# Nanobody substitutions against a Cx9C motif-containing protein

The target was mitochondrial Cx9C motif-containing protein 4 from Agaricomycetes.

Target sequence: MPSKPACQAEACDLQSCLNKHAYQPEKCDTVLRQLYECCDKFHTETSGSGESSACPQHSVVQRWLRNHPKGGA

Starting nanobody, numbered sequentially along the chain: EVQLVESGGGLVQPGGSLRLSCTASGMSSSLGIMGWYRQAPGNQRELAATISSDGTTNYADSVKGRFTISRDKNTVYLQMNSLKPEDTAVYYCHLLALLPKRGLTSYWGQGTQVTVSS

The two are predicted to dock like this:
């Protein structure tokens, strides 16, 4: 059985949300955060050398997370 | 850089057909949505039809049964049958994609005019 790309479940959740909100993608920020949290862990665990089709470059993921902190957390 | 190239618009009589195409050049991506939104004079831009990378389609109620969206790699096609005067609008190709260097990014084409008039 071939292994799944990292964070594929979170990517599927994002795709489902975007299918409903393609013209207002900001409505999917909660799901996008969940994906990027997974991607941040993935990049950290692979020391920046891993790649997944579900994840942008580590710097892109980290910048987005810094600019979109959880409210009240 | 990603660019969207649209074609296929024009003038047709009510009941006629047109086929739009849109090609996204400069990218390859496995997650995203492509499709068409349309804007008639004096109205807001509205969804007409989309197809996601997983094959899921979505149609506005006003076009269901008459429009069919399909995808071949980076090109999407919108077959528009049984056209009505109320379908008259500028149709804009839209790409929403998760990109390695930009993250979740939206691109719009230049628009192609569809006019349905006797």
């Amino acid at each position: 059985m071939p292994s799944k790309p990292a964070c594929q479940a979170e990517a599927c959740d994002l795709q489902s949300c975007l299918n409903k909100h393609a013209y207002q993608p900001e409505k999917c920020d909660t799901v996008l955060r969940q994906l990027y949290e997974c991607c941040d862990k993935f990049h950290t665990e692979t020391s920046g050398s891993g790649e997944s089709s579900a994840c942008p470059q580590h710097s892109v993921v980290q910048r987005w997370l810094r600019n979109h902190p959880k409210g009240g957390a | 850089e990603v660019q969207l190239v649209e074609s296929g618009g024009g003038l047709v009589q009510p009941g006629g057909s047109l086929r739009l195409s849109c090609t996204a050049s400069g990218m390859s991506s496995s997650l995203g949505i492509m499709g068409w939104y349309r804007q008639a004079p004096g109205n807001q831009r509205e969804l007409a039809a989309t197809i996601s990378s997983d094959g899921t389609t979505n149609y506005a109620d006003s076009v269901k049964g008459r429009f069919t969206i399909s995808r071949d790699k980076n090109t999407v096609y919108l077959q528009m049958n049984s056209l009505k005067p109320e379908d008259t609008a500028v149709y804009y190709c839209h790409l929403l994609a998760l990109l390695p260097k930009r993250g979740l990014t939206s691109y719009w084409g230049q628009g192609t005019q569809v006019t349905v008039s006797s």

All structures and binding outcomes here were computed, and none was checked by experiment.

## 1. Leu104Phe

Leu104Phe in the nanobody's CDR3 was predicted to bind far worse than the starting design. Leucine lay against the target's helical Leu18 and Leu32. Phenylalanine kept those contacts and added a backbone hydrogen bond to target Tyr36, but binder Leu96 lost touch with target Ala22. The rigid ring may have suited this hydrophobic patch less well than a branched aliphatic side chain.

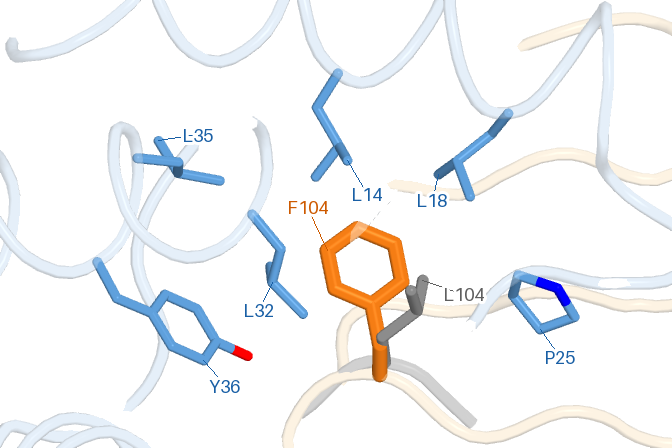
Leu104Phe near target Leu18, Leu32 and Tyr36, with the old side chain in gray, the new one in orange and target residues in blue. These views use one predicted model apiece and draw its polar contacts as dashes; the text goes by what most predictions agree on, which may be fewer bonds.

## 2. Leu96Phe

Leu96Phe, also in CDR3, came out behind in the prediction. Leucine touched target Leu18, Ala22 and Pro25, whereas phenylalanine missed Ala22. A flat ring probably fitted less closely against these nonpolar residues.

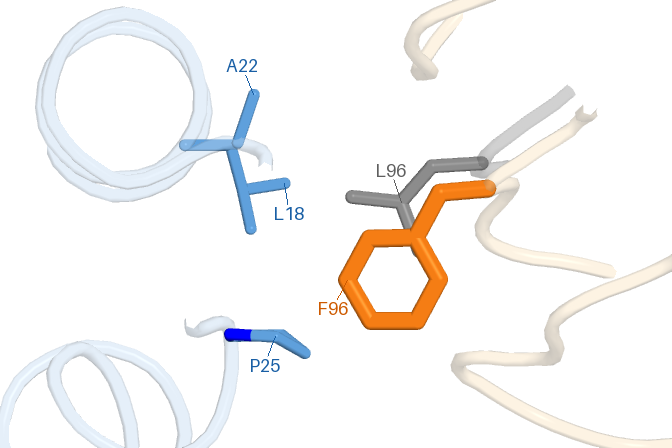
Leu96Phe with target Leu18, Ala22 and Pro25.

## 3. Ser52His

The CDR2 substitution Ser52His was predicted to weaken binding sharply. Serine only grazed target Gln15 and Asn19, and histidine pressed against both. Meanwhile binder Gly32 lost its backbone hydrogen bond to Gln15, and binder Leu96 left target Ala22. The imidazole seems to have made room for itself at the expense of other contacts.

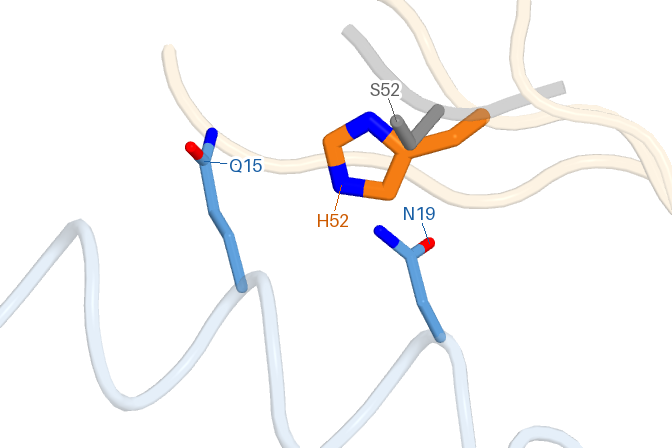
Ser52His beside target Gln15 and Asn19.

## 4. Leu96Val/Leu104Trp

With Leu96Val/Leu104Trp, the nanobody was expected to be a much weaker binder. Val96 retained only target Leu18. Trp104 traded target Leu18 and Leu32 for Leu14, Gln15, Leu35 and Tyr36, with a backbone hydrogen bond to the last.

The whole pose shifted, and among other changes binder Leu31 left target Ala11 and binder Leu98 left Tyr36. The bulky indole was a plausible cause, though this pair alone could not separate the two effects.

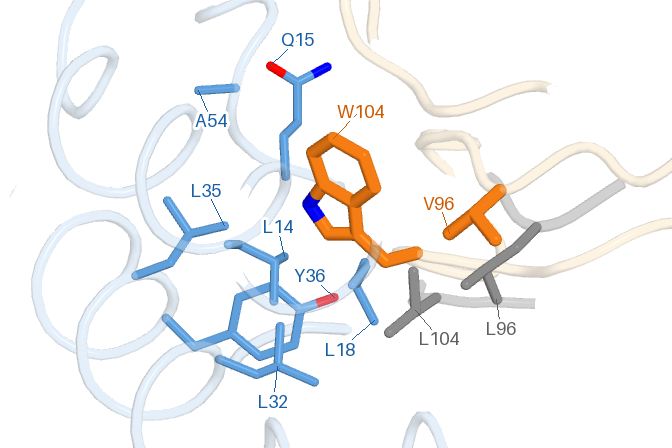
Leu96Val/Leu104Trp with target Leu14, Gln15, Leu18, Leu32, Leu35 and Tyr36.

## 5. Ile33Val

Ile33Val in CDR1 was predicted to strengthen binding, and this candidate became the parent. Valine, one carbon smaller, still reached target Leu18 and Ala22. In CDR2, binder Asn58 gained a hydrogen bond to the backbone of target Asn19, while binder Ser53 lost its bond to target Gln15. The smaller side chain may have let the loops settle more comfortably, although that exchange of bonds did not clearly explain the gain.

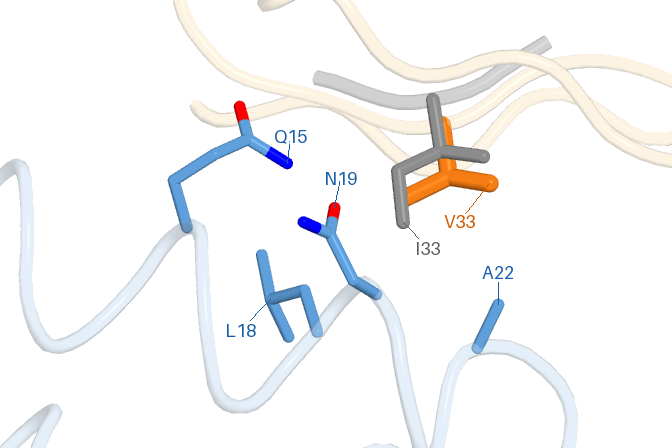
Ile33Val near target Gln15, Leu18, Asn19 and Ala22.

## 6. Leu31Phe

Leu31Phe in CDR1 came out far behind the new parent in the prediction. Leucine rested on target Ala11, Leu14 and Gln15 along one helix. Phenylalanine kept these and extended to Leu18, and binder Ser53 recovered its hydrogen bond to Gln15. Nothing in those contacts accounted for the setback, a reminder that touching more of a target need not mean fitting it better.

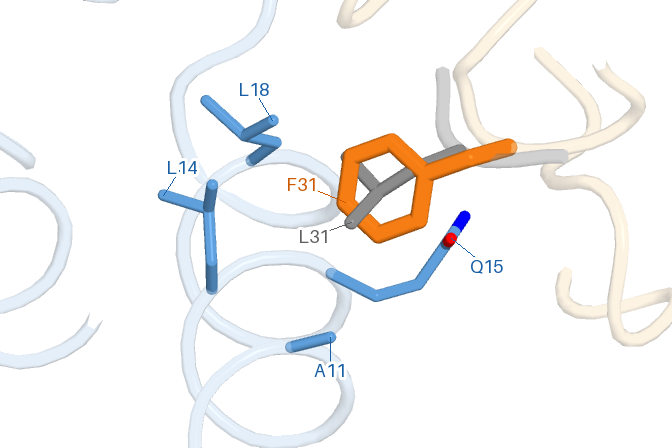
Leu31Phe against target Ala11, Leu14, Gln15 and Leu18.

## 7. Leu96Trp/Leu104Ile

The CDR3 pair Leu96Trp/Leu104Ile was predicted to diminish binding greatly. Trp96 missed target Ala22, as phenylalanine had, and Ile104 held target Leu32 but not Leu18. CDR1 suffered too, with binder Leu31 leaving target Ala11 and Leu14, and binder Val33 leaving Leu18.

New contacts, including a hydrogen bond from binder Thr50 to target Asn19, apparently could not make up for the lost hydrophobic packing. Either substitution could have been responsible.

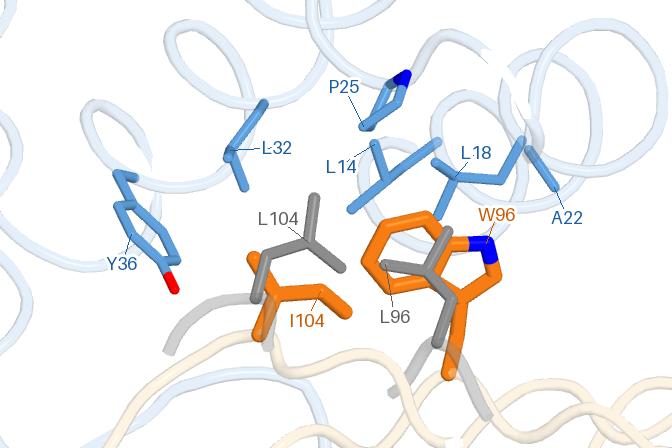
Leu96Trp/Leu104Ile with target Leu18, Ala22, Pro25 and Leu32.

## 8. Ser52Thr/Lys101Thr

Ser52Thr/Lys101Thr was predicted to bind much worse. In the parent, Ser52 hydrogen-bonded to target Asn19, which threonine merely leaned against. Binder Thr56 lost its contact with Asn19, and binder Asn58 its bond to that residue's backbone. In CDR3, position 101 only brushed target Gln57 and Val60 as either lysine or threonine.

The visible damage suggested that an extra methyl at 52 had disturbed the polar network, but the removal of lysine's charge could also have mattered.

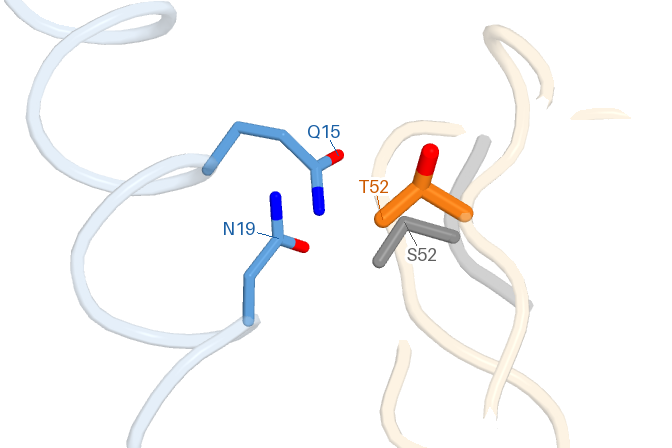
Ser52Thr beside target Gln15 and Asn19.

## 9. Leu96Val

On its own, Leu96Val came out ahead in the prediction and joined Val33 in the parent. Valine gave up target Leu18 but kept Ala22 and Pro25, while binder Val33 and Leu104 still covered Leu18. Given the results with aromatic rings, this site appeared to prefer a compact side chain. The outcome also pointed to Trp104 as the trouble in candidate 4, although that design still had Ile33.

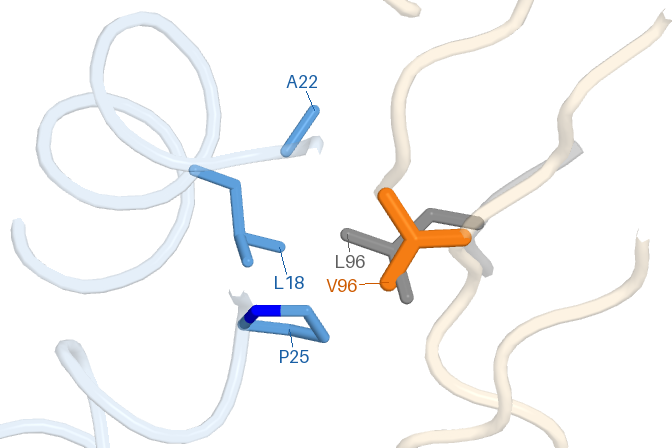
Leu96Val with target Leu18, Ala22 and Pro25.

## 10. Leu104Asp

Leu104Asp was expected to make a far weaker binder. The model could not place this candidate reliably on the target, so its contacts were unknown. Aspartate is short and costly to strip of water, and it was probably a poor replacement for leucine against the nonpolar target Leu18 and Leu32.

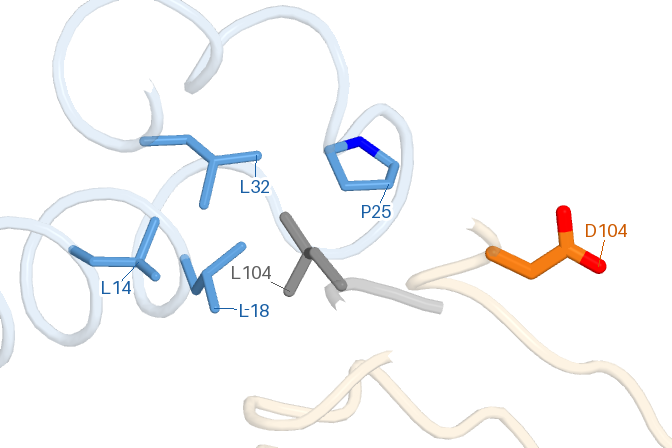
Leu104Asp laid onto the parent's pose, near target Leu18 and Leu32.

## 11. Leu31Phe

Tried again with Val96 present, Leu31Phe was predicted to weaken binding severely. This time the ring kept target Gln15 but lost Ala11 and Leu14. Binder Gly32 lost its backbone hydrogen bond to Gln15, and binder Val33 slid from target Ala22 toward Asn19, to which binder Thr50 now hydrogen-bonded. Similar outcomes from such different contacts suggested that the ring was hard to accommodate against this helix.

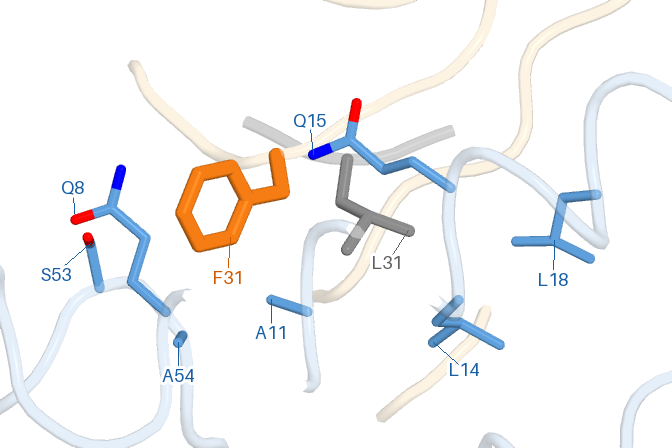
Leu31Phe near target Ala11, Leu14, Gln15 and Leu18.

## 12. Gly103Arg

The prediction put Gly103Arg, in CDR3, far behind the parent. Glycine made only glancing contact with target Tyr36, Pro56 and Val60, and the arginine candidate gave no trustworthy binding arrangement. There may have been no room for a long, charged side chain, or the loop may have needed glycine's backbone flexibility.

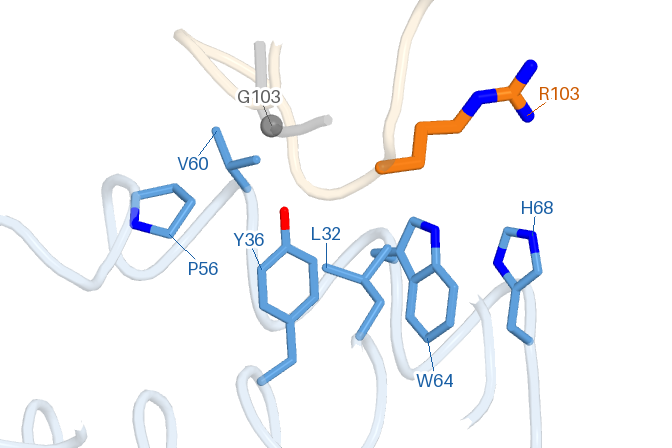
Gly103Arg laid onto the parent's pose, near target Tyr36, Pro56 and Val60.

## 13. His94Trp/Val96Ile

His94Trp/Val96Ile was predicted to bind far worse. His94, at the base of CDR3, had skimmed target Ala22 and Tyr23, and tryptophan settled onto Ala22. Both Ile96 and binder Val33 lost that alanine, leaving Ile96 with only target Pro25, although binder Ser53 regained its hydrogen bond to target Gln15. Added bulk around Ala22 probably displaced the existing packing, but neither substitution was tested alone.

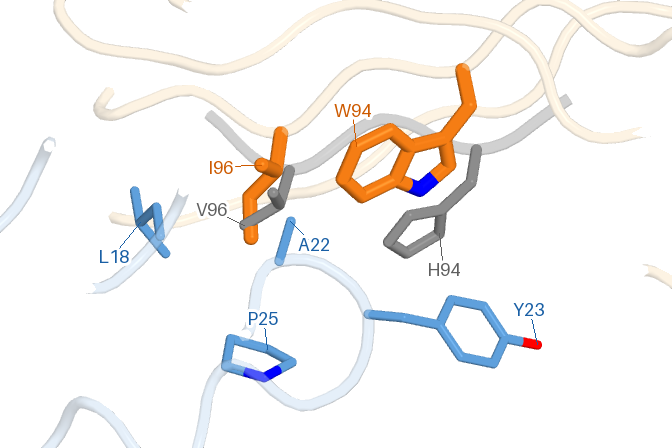
His94Trp/Val96Ile with target Leu18, Ala22, Tyr23 and Pro25.

## 14. Leu31Val/Gly32Asn

The CDR1 pair Leu31Val/Gly32Asn was predicted to boost binding and was carried forward. Val31 released target Ala11 but stayed on Leu14 and Gln15, and Asn32 preserved glycine's backbone hydrogen bond to Gln15. Elsewhere, binder Ser53 and Thr56 gained hydrogen bonds to target Gln15 and Asn19 respectively, and binder Leu98 reached target Leu14.

A shorter residue at 31 may have helped the other loops close in, consistent with the phenylalanine results. Asparagine could equally have reshaped CDR1, so the credit belonged to the pair.

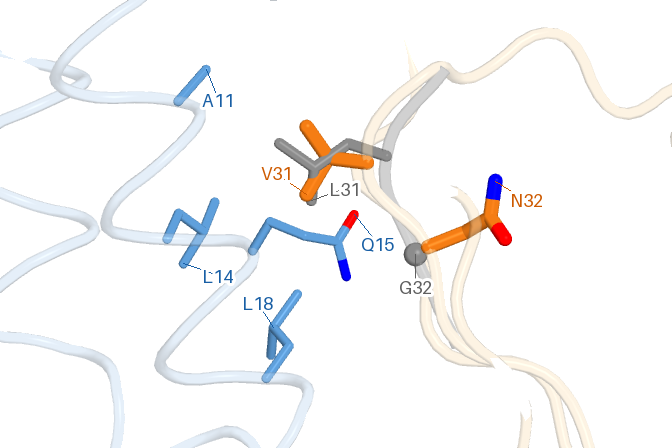
Leu31Val/Gly32Asn against target Ala11, Leu14, Gln15 and Leu18.

## 15. Asp54Ser

Asp54Ser in CDR2 left predicted binding essentially unchanged, and the parent was kept. Aspartate lay against target Gln15 and hydrogen-bonded to Asn19, whereas serine only just reached Gln15. Binder Ser52 and Thr56 also lost their bonds to Asn19. The contacts did not explain why this cost so little, though bonds between surface polar groups often add little over bonding to water.

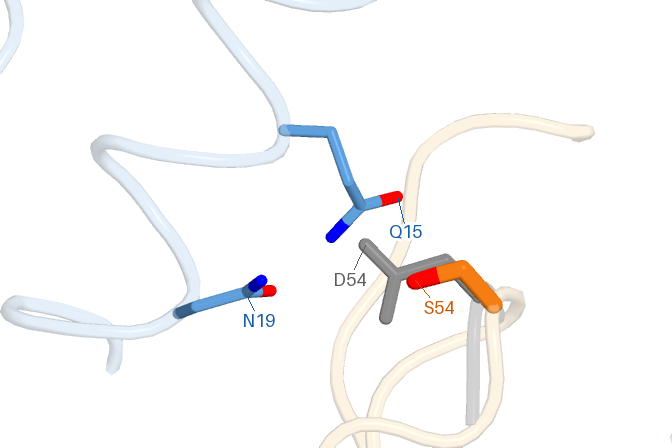
Asp54Ser beside target Gln15 and Asn19.

## 16. Asp54Asn/Leu98Phe

Asp54Asn/Leu98Phe was expected to be a much weaker binder than the parent. Asn54 made only faint contact with target Gln15 and Asn19, and binder Ser52, Thr56 and Asn58 all lost their hydrogen bonds to Asn19. In CDR3, Phe98 kept leucine's contacts with target Leu14, Tyr36 and Pro56 and added Leu32 and Leu35.

Since losing much of the same polar network had been tolerated with Asp54Ser, suspicion fell on the larger ring at 98, although its effect was not isolated.

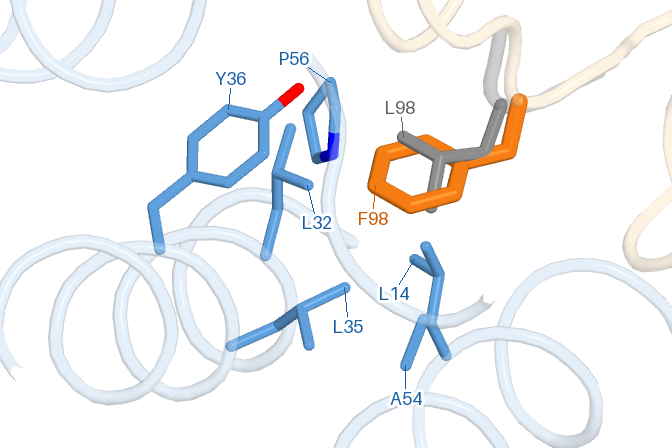
Leu98Phe among target Leu14, Leu32, Leu35, Tyr36 and Pro56.

## The final design and what the target wants

Candidate 14 was the best overall. It carried Leu31Val/Gly32Asn/Ile33Val/Leu96Val and was predicted to bind far better than the starting design, with a confidently modelled interface.

Final sequence: EVQLVESGGGLVQPGGSLRLSCTASGMSSSVNVMGWYRQAPGNQRELAATISSDGTTNYADSVKGRFTISRDKNTVYLQMNSLKPEDTAVYYCHLVALLPKRGLTSYWGQGTQVTVSS

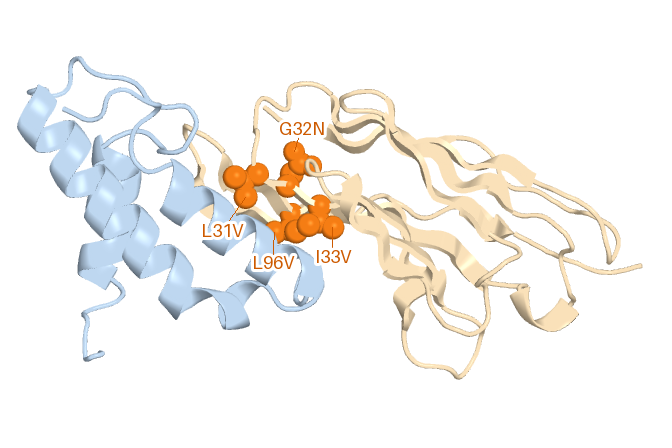
The final complex, with the target in pale blue, the binder in pale orange and side chains that differ from the start as orange spheres.

The predictions favored modest aliphatic side chains on the target's hydrophobic surface. Binder Val33 covered target Leu18 and Ala22, Val96 covered Ala22 and Pro25, and Val31, introduced with Asn32, covered Leu14 and Gln15. Leucine remained the preferred residue at binder position 104, against target Leu18 and Leu32, and at 98, against Leu14, Tyr36 and Pro56.

Target Gln15 and Asn19 were best served by small polar partners. Binder Ser53 and the backbone of Asn32 bonded to Gln15, while Ser52, Asp54, Thr56 and Asn58 bonded to Asn19. Serine was favored at 52, whereas 54 accepted aspartate or serine. Binder Pro100 made a backbone-to-backbone bond with target Gln57, and the framework's Tyr37 and Trp108 met target Tyr23, though these positions were never varied.

The predictions argued against aspartate at binder position 104, arginine in place of Gly103 and, above all, added bulk. Every candidate that introduced an aromatic ring, alone or in a pair, came out behind in the prediction, even when the ring touched more of the target.